The target is a putative mitochondrial thiosulfate sulfurtransferase from Apocrita, possibly shown here as one domain of a longer protein. Enzymes of this family move sulfur atoms between molecules.

Target sequence: MAEGDKKDLSVYYKDILEAQKDNNVLIIDVREQNEINETGKLPGSIHIPMGNVSNVLSSLSPKDFRNTFDKEKPSKDTKIILSCRSGKRSAMVQEEIQKLGYQKAYNYVGGWLDWENNQKV

The site combines several small surfaces. Met50, Gly51, Asn52, Asn55 and Val56 lie in one helical stretch, and Lys63, Asp64, Asn67, Thr68 and Phe69 in another. His47 and Ile48 come from a strand, Glu32, Pro49 and Leu60 from loops, and Gln33 and Glu96 from further helices. A binder therefore meets nonpolar side chains, acidic ones and exposed backbone close together.

The binder is a minibinder of 63 residues that meets the target mainly through two helices, called helix 1 and helix 2 below.

Starting binder sequence: NPLAYERRMRRRIEREAAARVEYILANYGPDFDSPEAEREYAREQFDWLMRVGMKILRKEMAQ

Co-folded model of the target and the binder:
Amino acid sequence: MAEGDKKDLSVYYKDILEAQKDNNVLIIDVREQNEINETGKLPGSIHIPMGNVSNVLSSLSPKDFRNTFDKEKPSKDTKIILSCRSGKRSAMVQEEIQKLGYQKAYNYVGGWLDWENNQKV
Amino acid sequence: NPLAYERRMRRRIEREAAARVEYILANYGPDFDSPEAEREYAREQFDWLMRVGMKILRKEMAQ
Repeated sequence: MAEGDKKDLSVYYKDILEAQKDNNVLIIDVREQNEINETGKLPGSIHIPMGNVSNVLSSLSPKDFRNTFDKEKPSKDTKIILSCRSGKRSAMVQEEIQKLGYQKAYNYVGGWLDWENNQKV
Repeated sequence: NPLAYERRMRRRIEREAAARVEYILANYGPDFDSPEAEREYAREQFDWLMRVGMKILRKEMAQ
């Protein structure tokens, strides 16, 4: 029996709010540095540009990861939420790291645009 | 000499970052609108890799 389609693991704005309060969930903003310079990263996230996520997860020691990002390096059982500007790049990263064994990798649908829209008063 | 050590390790980090950028371009590079867009993308990847590598090095050296 299939365990479910990995590409369908999605989260939405309220899931982000919950995740920001949960030390067991890792949120990764996969936008490029210039986008981060313009807006800041998604609050509660660490910033790893999309082309580096797989390598960081595969290659940085737990010590170096913590020293770089001030978060524990995730295990394969850790819930990871990936975010970009619109959800497209982060969906690609989601699929990539699921293939590395991070089965709890989720995509934030709508990404920064959705987050920003939900901050308007 | 800590300055000499840092310079040697920086050069190593630069070489490793450059090699990784080539890999990133080959495997994650989008369709670029121009050669300048490709160079800007590559430059951003290199800079990010250098920031991380140097942060790790400097924390090692502070111990």

In the starting model, Trp48 on helix 2 lies against His47, Ile48, Pro49, Asn52 and Phe69 of the target. Around it, helix 2 also places Gln45 by Glu32, Arg51 by Gln33, and Val52 and Lys55 by Thr68. Helix 1 supplies Arg20, near Asn55, and Tyr28, near Gly51 and Glu96. Every structure and every verdict below is a prediction model's opinion of the interface, and none of it has been measured at the bench. Each trial is compared with the parent sequence, the best design so far, and a substitution joins the parent sequence only if the calculation favors it.

Trial 1 makes the substitution E44S on helix 2. It is favored by the calculation, and serine enters the parent sequence. Glu44 rests against the target's Asn34, while Ser44 only grazes Gln33, so the gain does not come from added contact. One possible reason is the loss of a negative charge in a region where the neighboring Gln45 already meets the acidic Glu32.

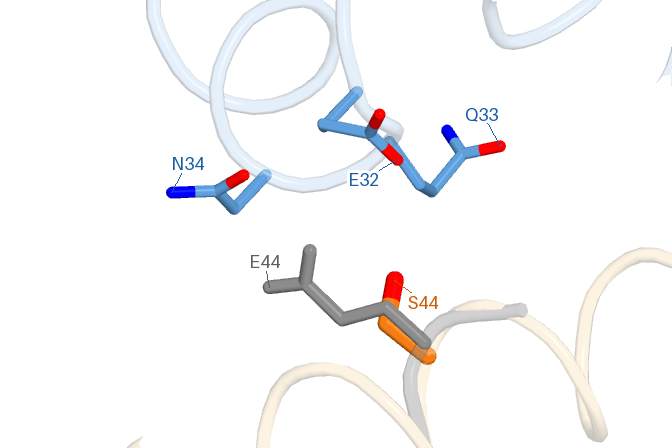
E44S on the binder, with the old side chain in gray, the new one in orange and the target's Glu32, Gln33 and Asn34 in blue. Dashes in these pictures mark polar contacts in a single prediction; some don't hold up in repeat predictions, and the text doesn't count them.

Trial 2 tests Y28Q on helix 1. Predicted binding is greatly reduced. In the parent sequence, Tyr28 lies against the target's Met50, Gly51 and Glu96 and hydrogen-bonds to Glu96. Gln28 keeps only light contact with Gly51 and Glu96. Glutamine is polar but has no aromatic ring, which probably leaves too little surface to cover this patch.

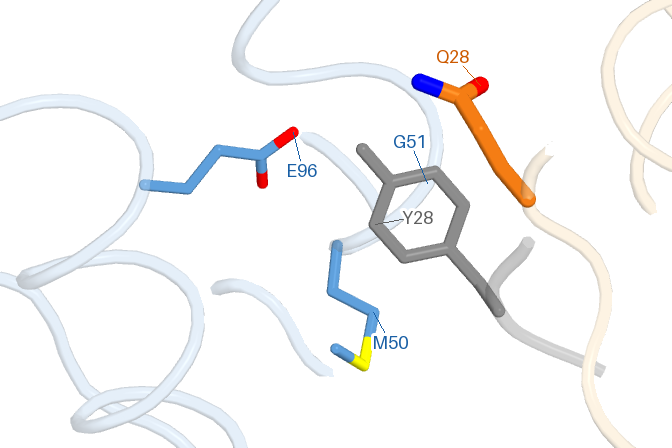
Y28Q on the binder, beside Met50, Gly51 and Glu96 of the target.

Trial 3 combines I56L, K59T and E60P, all on helix 2. The set is strongly disfavored by the calculation. Beforehand, Ile56 touches the target's Asp64, Lys59 hydrogen-bonds to the backbone of Asn67, and Glu60 sits near Asp64, a residue of like charge. The model no longer places the changed residues with confidence. Proline usually disturbs a helix, which may contribute, but the three effects cannot be separated.

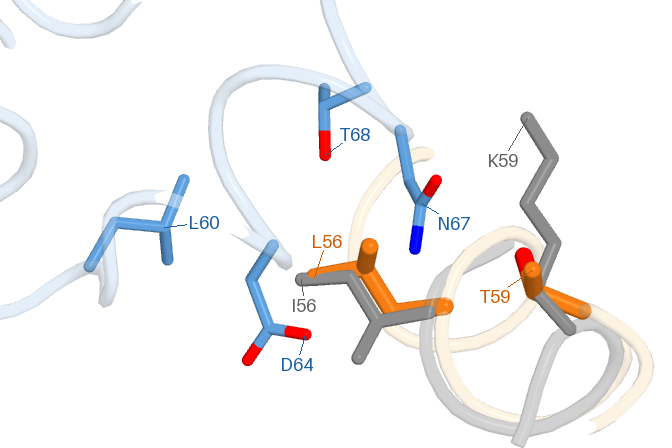
I56L and K59T on the binder, with the target's Leu60, Asp64, Asn67 and Thr68.

Trial 4 brings together R20D and I24H on helix 1 and W48T on helix 2. Predicted binding is greatly reduced. The parent's Arg20 hydrogen-bonds to the backbone of the target's Gly51 and touches Asn55, Ile24 lies on Gly51, and Trp48 covers the patch from His47 to Phe69. None of the replacements has a reliable position. Threonine is far smaller than tryptophan, a likely part of the loss, though the trial does not isolate it.

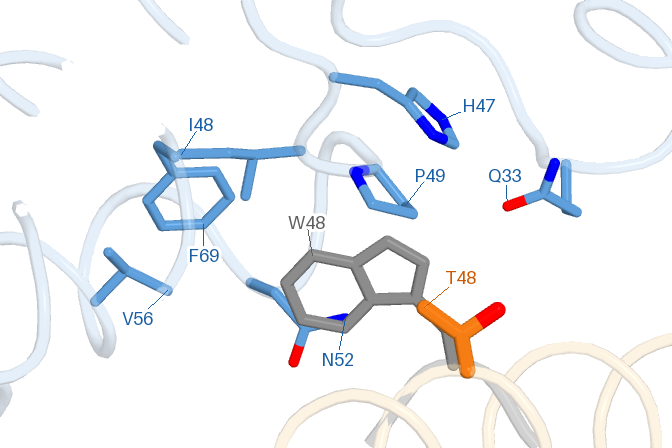
W48T on the binder, laid onto the earlier design's pose, with the target's Gln33, His47, Ile48, Pro49, Asn52, Val56 and Phe69.

Trial 5 changes three helix 2 positions, with S44A, R51M and V52Y. The calculation strongly disfavors the combination. Ala44 has no lasting contact, and Met51 loses the hydrogen bond that Arg51 makes to the target's Gln33. Tyr52 reaches more of the target than Val52 does, touching Val56, Leu60 and Phe69 as well as Thr68. Meanwhile Trp48 gives up His47 and Phe69, and Ile56 gives up Asp64. The bulk of tyrosine may crowd its neighbors, so contacts won at one position need not pay for those lost elsewhere.

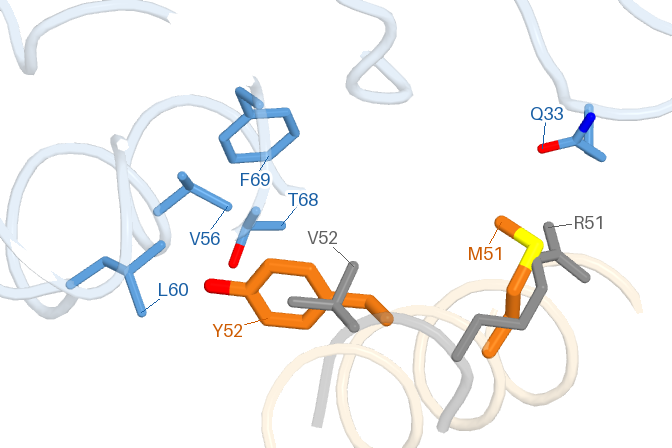
V52Y and R51M on the binder, near Gln33, Val56, Leu60, Thr68 and Phe69 of the target.

Trial 6 pairs Y28F on helix 1 with Y41F and I56N on helix 2. Predicted binding is greatly reduced, and the model is unsure where any of the three new side chains goes. Phe28 keeps an aromatic ring but cannot repeat the side-chain hydrogen bond of Tyr28 to the target's Glu96. That loss may matter, as may the exchange of nonpolar Ile56 for polar asparagine. Tyr41 has only a light touch on Glu32 to lose. The trial cannot divide the blame.

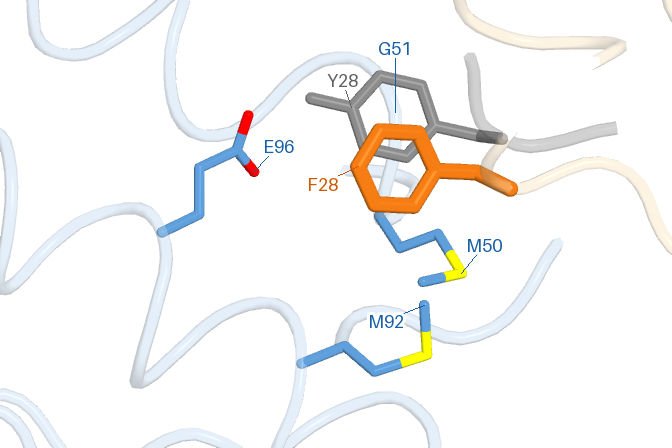
Y28F on the binder, with Met50, Gly51, Met92 and Glu96 of the target.

Trial 7 is the single substitution R20E on helix 1. It is strongly disfavored by the calculation. Arg20 hydrogen-bonds to the backbone of the target's Gly51 and lies against Asn55; Glu20 has no dependable placement. Both side chains are long and polar, so the switch from positive to negative charge is the likeliest reason.

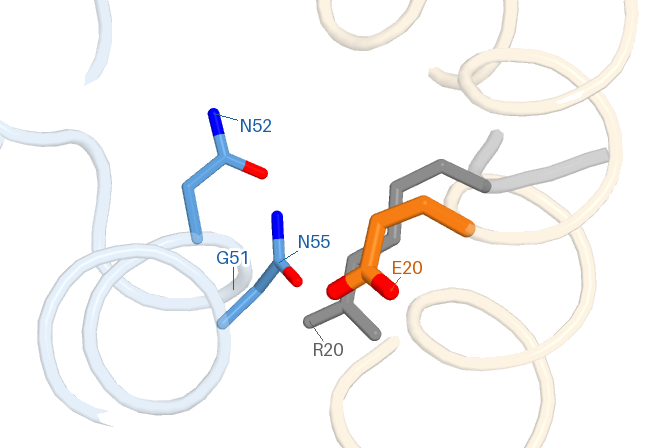
R20E on the binder, facing Gly51, Asn52 and Asn55 of the target.

Trial 8 joins A19Q on helix 1 to Q45N on helix 2. Predicted binding is improved, and both substitutions are carried forward. Position 19 has no steady contact with the target before or after. At position 45, glutamine hydrogen-bonds to the target's Glu32, whereas the shorter asparagine is modeled bonding to both Glu32 and Asn52. That extra bond is a plausible source of the gain, but Q45N is not tested apart from A19Q.

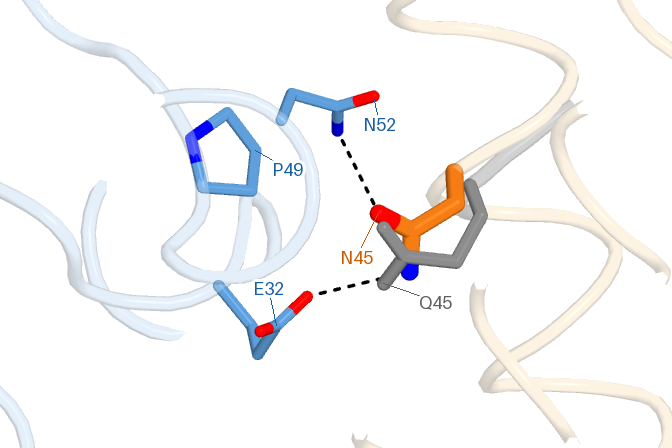
Q45N on the binder, with Glu32, Pro49 and Asn52 of the target.

Trial 9 introduces Y28R on helix 1 together with S44K and L49M on helix 2. The calculation strongly disfavors the set, and the new side chains cannot be placed with confidence. Arginine at position 28 has a charge opposite to that of the target's Glu96, yet this does not rescue the design; the missing aromatic ring may count for more. Ser44 and Leu49 make only slight contacts in the parent sequence, with Gln33 and Asn52, and their shares of the loss are unknown.

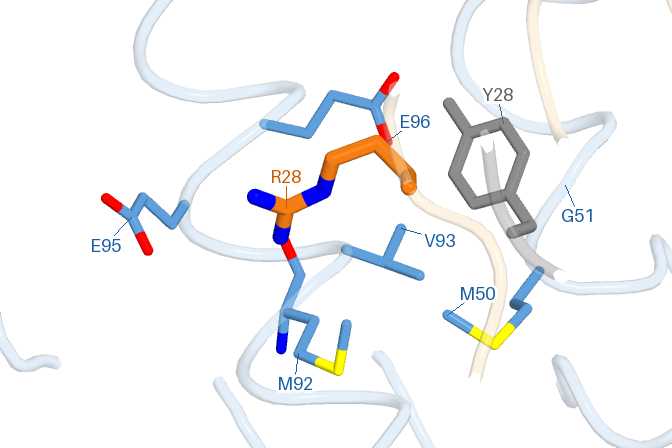
Y28R on the binder, among Met50, Gly51, Met92, Val93, Glu95 and Glu96 of the target.

Trial 10 places Y41L, I56Q and K59T together on helix 2. Predicted binding is greatly reduced, although much of the interface appears intact. Leu41 still lies on the target's Glu32, and Thr59 still touches Asn67. Gln56 keeps Asp64 and gains a hydrogen bond to Thr68, but loses Leu60. Trading a nonpolar side chain for a polar one beside Leu60 could hurt, yet the contacts do not account for so large a drop.

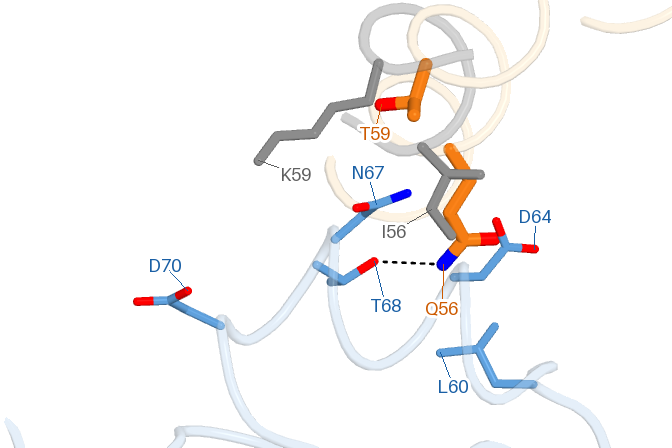
I56Q and K59T on the binder, with the target's Leu60, Asp64, Asn67, Thr68 and Asp70.

Trial 11 applies Y28W on helix 1, and W48L and K55L on helix 2. The combination is strongly disfavored by the calculation, with no trustworthy position for the new residues. The parent's Tyr28 bonds to the target's Glu96, Trp48 spans His47, Ile48, Pro49, Asn52, Val56 and Phe69, and Lys55 hydrogen-bonds to the backbone of Thr68. Leucine is smaller than tryptophan and cannot form the side-chain hydrogen bond of lysine, so either change could contribute.

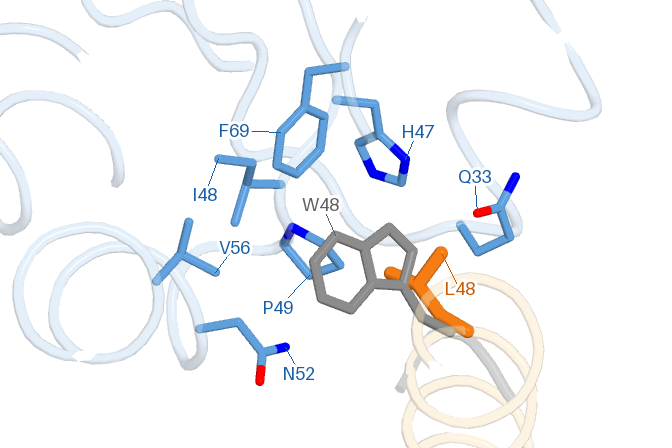
W48L on the binder, laid onto the earlier design's pose, with the target's Gln33, His47, Ile48, Pro49, Asn52, Val56 and Phe69.

Trial 12 couples Y28T on helix 1 with K55S on helix 2. Predicted binding is reduced, plainly but not drastically. Thr28 merely brushes the target's Gly51, losing Met50 and Glu96, and Ser55 has no steady contact where Lys55 meets Thr68. Both replacements are polar but much smaller, which probably explains the lost reach. How the penalty divides between them is not known.

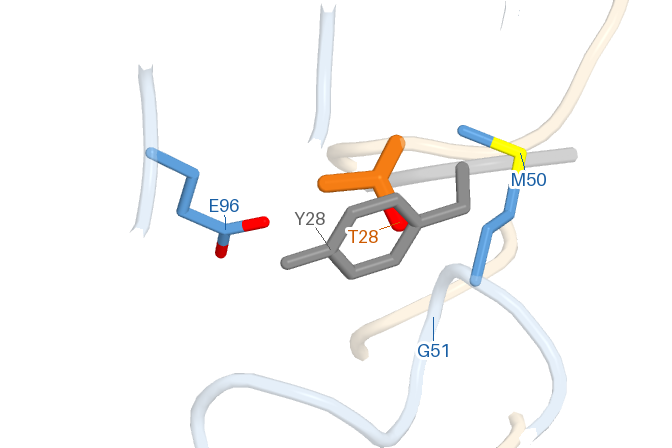
Y28T on the binder, near Met50, Gly51 and Glu96 of the target.

Trial 13 tries K55L alone on helix 2. The calculation strongly disfavors it. Lys55 lies against the target's Thr68 and hydrogen-bonds to its backbone, while Leu55 has no confident placement. Leucine offers a nonpolar surface but no side-chain hydrogen bond, a likely handicap beside exposed backbone.

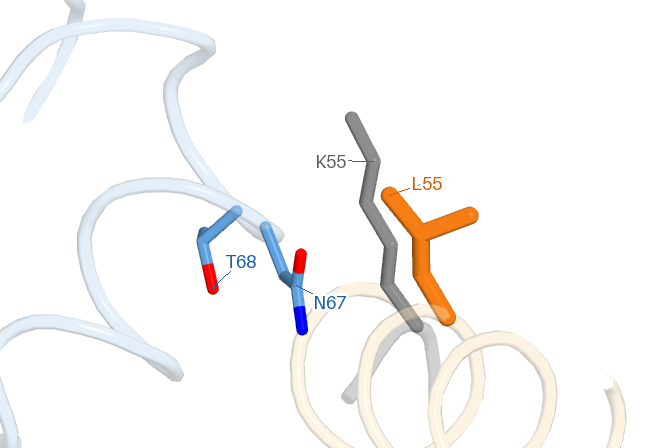
K55L on the binder, laid onto the earlier design's pose, with Asn67 and Thr68 of the target.

Trial 14 groups R20Q and A26P on helix 1 with E40A on helix 2. Predicted binding is improved, and all three substitutions join the parent sequence. Gln20 keeps both the hydrogen bond to the backbone of the target's Gly51 and the contact with Asn55, so the positive charge of arginine seems unnecessary there. Positions 26 and 40 have no steady target contact in either version. Elsewhere, the binder's Gln63 gains a hydrogen bond to the target's Lys63. No single substitution can claim the gain.

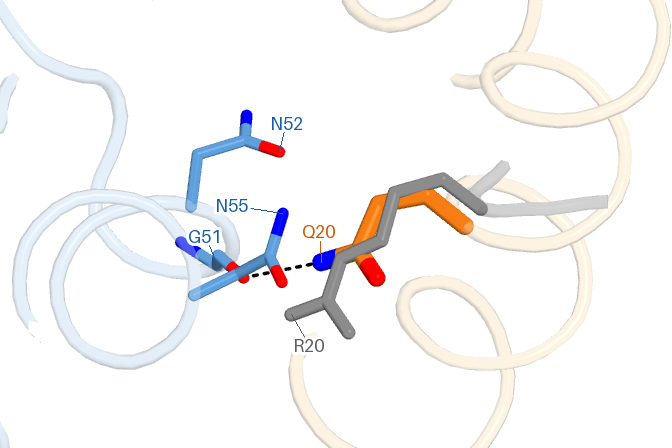
R20Q on the binder, with Gly51, Asn52 and Asn55 of the target.

Trial 15 examines W48M by itself on helix 2. Predicted binding is greatly reduced. Trp48 covers the target's His47, Ile48, Pro49, Asn52, Val56 and Phe69, and Met48 finds no secure position among them. Methionine is nonpolar but lacks the broad aromatic surface of tryptophan, which is probably what this patch needs.

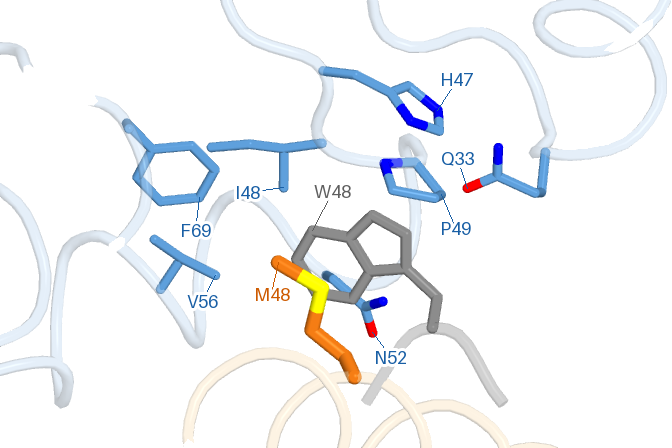
W48M on the binder, with the target's Gln33, His47, Ile48, Pro49, Asn52, Val56 and Phe69.

Trial 16 makes the single substitution N45D on helix 2. It is strongly disfavored by the calculation. Asn45 hydrogen-bonds to the target's Glu32 and Asn52, but Asp45 is not placed reliably. The two side chains are nearly the same size, so the likely fault is the new negative charge facing Glu32.

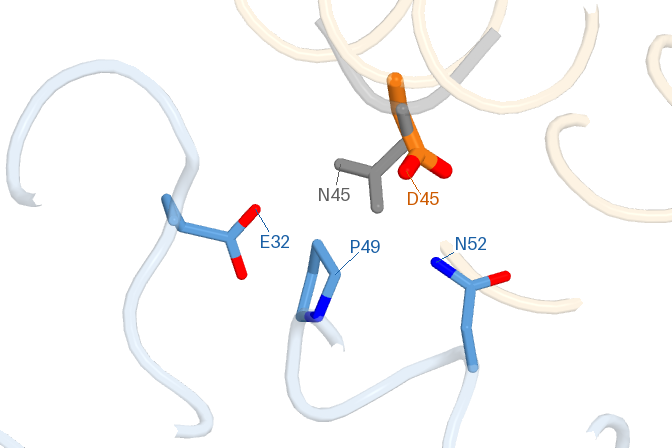
N45D on the binder, laid onto the earlier design's pose, with Glu32, Pro49 and Asn52 of the target.

Trial 17 sets N45R beside K55Q, both on helix 2. Predicted binding is greatly reduced, and neither new side chain has a confident position. Arginine's charge should suit the target's Glu32, so charge offers no explanation here; its greater size may disrupt the bonds Asn45 makes to Glu32 and Asn52. Gln55 replaces the lysine that bonds to the backbone of Thr68, and its share of the loss remains open.

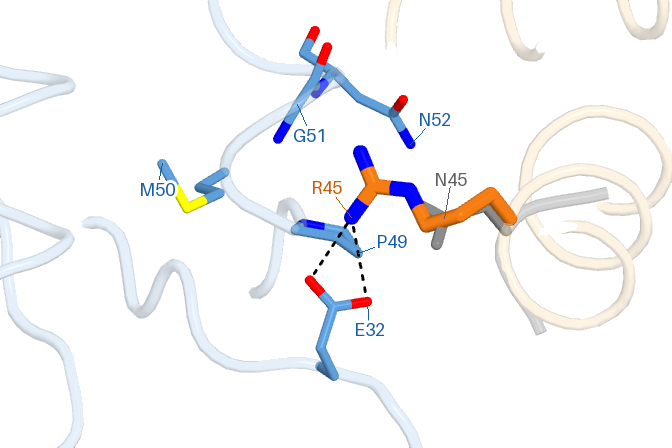
N45R on the binder, with the target's Glu32, Pro49, Met50, Gly51 and Asn52.

Trial 18 shortens a side chain near the end of helix 2 with K59S. Predicted binding is essentially unchanged, and the parent sequence keeps its lysine. Lys59 touches the target's Asn67 and hydrogen-bonds to its backbone; Ser59 still hydrogen-bonds to Asn67. Retaining a polar link to that residue may be enough.

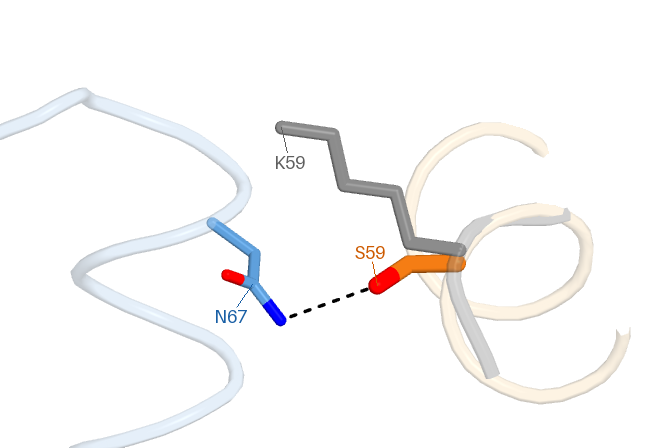
K59S on the binder, beside Asn67 of the target.

Trial 19 substitutes I24H on helix 1. The calculation strongly disfavors it, even though His24 still lies against the target's Gly51 and adds a hydrogen bond to its backbone. The contacts do not explain the result. Replacing a nonpolar side chain with a more polar one is a possible cause.

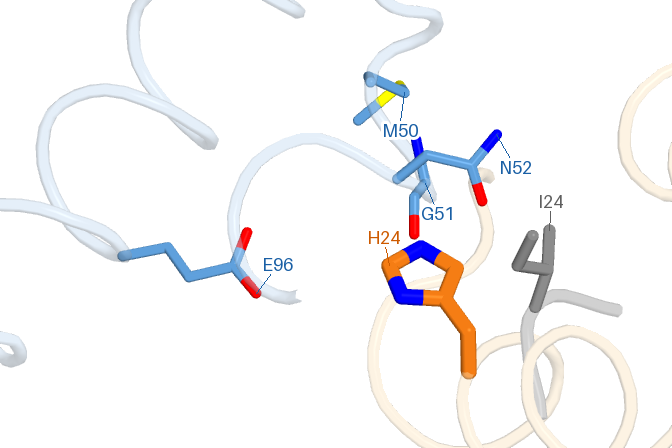
I24H on the binder, with Met50, Gly51, Asn52 and Glu96 of the target.

The best design overall is the parent sequence as it stands after trial 14, carrying A19Q, R20Q, A26P, E40A, E44S and Q45N. Its predicted binding is far better than that of the starting design, and its interface is modeled with confidence.

Final binder sequence: NPLAYERRMRRRIEREAAQQVEYILPNYGPDFDSPEAERAYARSNFDWLMRVGMKILRKEMAQ

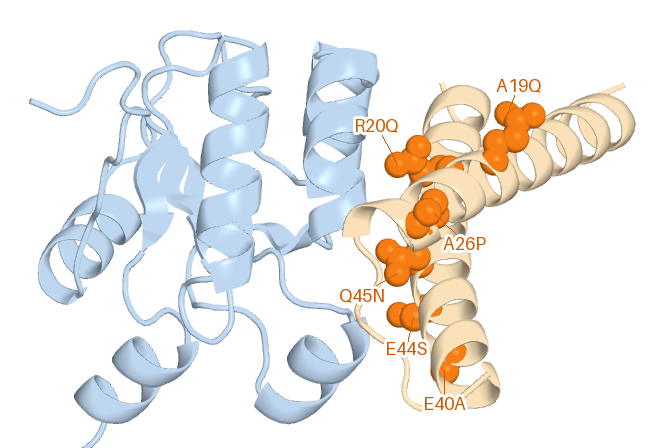
The whole final complex, with the target in pale blue, the binder in pale orange and the side chains that differ from the start as orange spheres.

For this target, the predictions favor a broad aromatic anchor at position 48, set against His47, Ile48, Pro49, Asn52, Val56 and Phe69. Tryptophan fills that role; methionine fails alone, and threonine and leucine fail in company. Position 28 favors tyrosine, which combines a ring with a hydrogen bond to Glu96. Glutamine fails there alone, and every other replacement tried sits in a disfavored combination.

Polar side chains matter around these anchors. Position 45 favors a short, neutral one near Glu32 and Asn52, and aspartate is clearly disfavored. Position 20 favors a long one that can bond to the backbone of Gly51: arginine and glutamine both serve, while glutamate does not. Lysine is the best choice seen at position 55, beside Thr68, where leucine fails alone. Position 59 accepts serine in place of lysine, but the threonine trials are too mixed to judge.

Isoleucine is favored over histidine at position 24. It is also the safer choice at position 56, though no replacement there is tested alone. The same caution applies to keeping Arg51 and Val52. At position 44, serine is favored over glutamate. What the predictions advise against is added negative charge at positions 20 and 45, small or merely flexible substitutes for the two aromatic anchors, and trust in a contact count alone, since some disfavored variants keep or even gain contacts.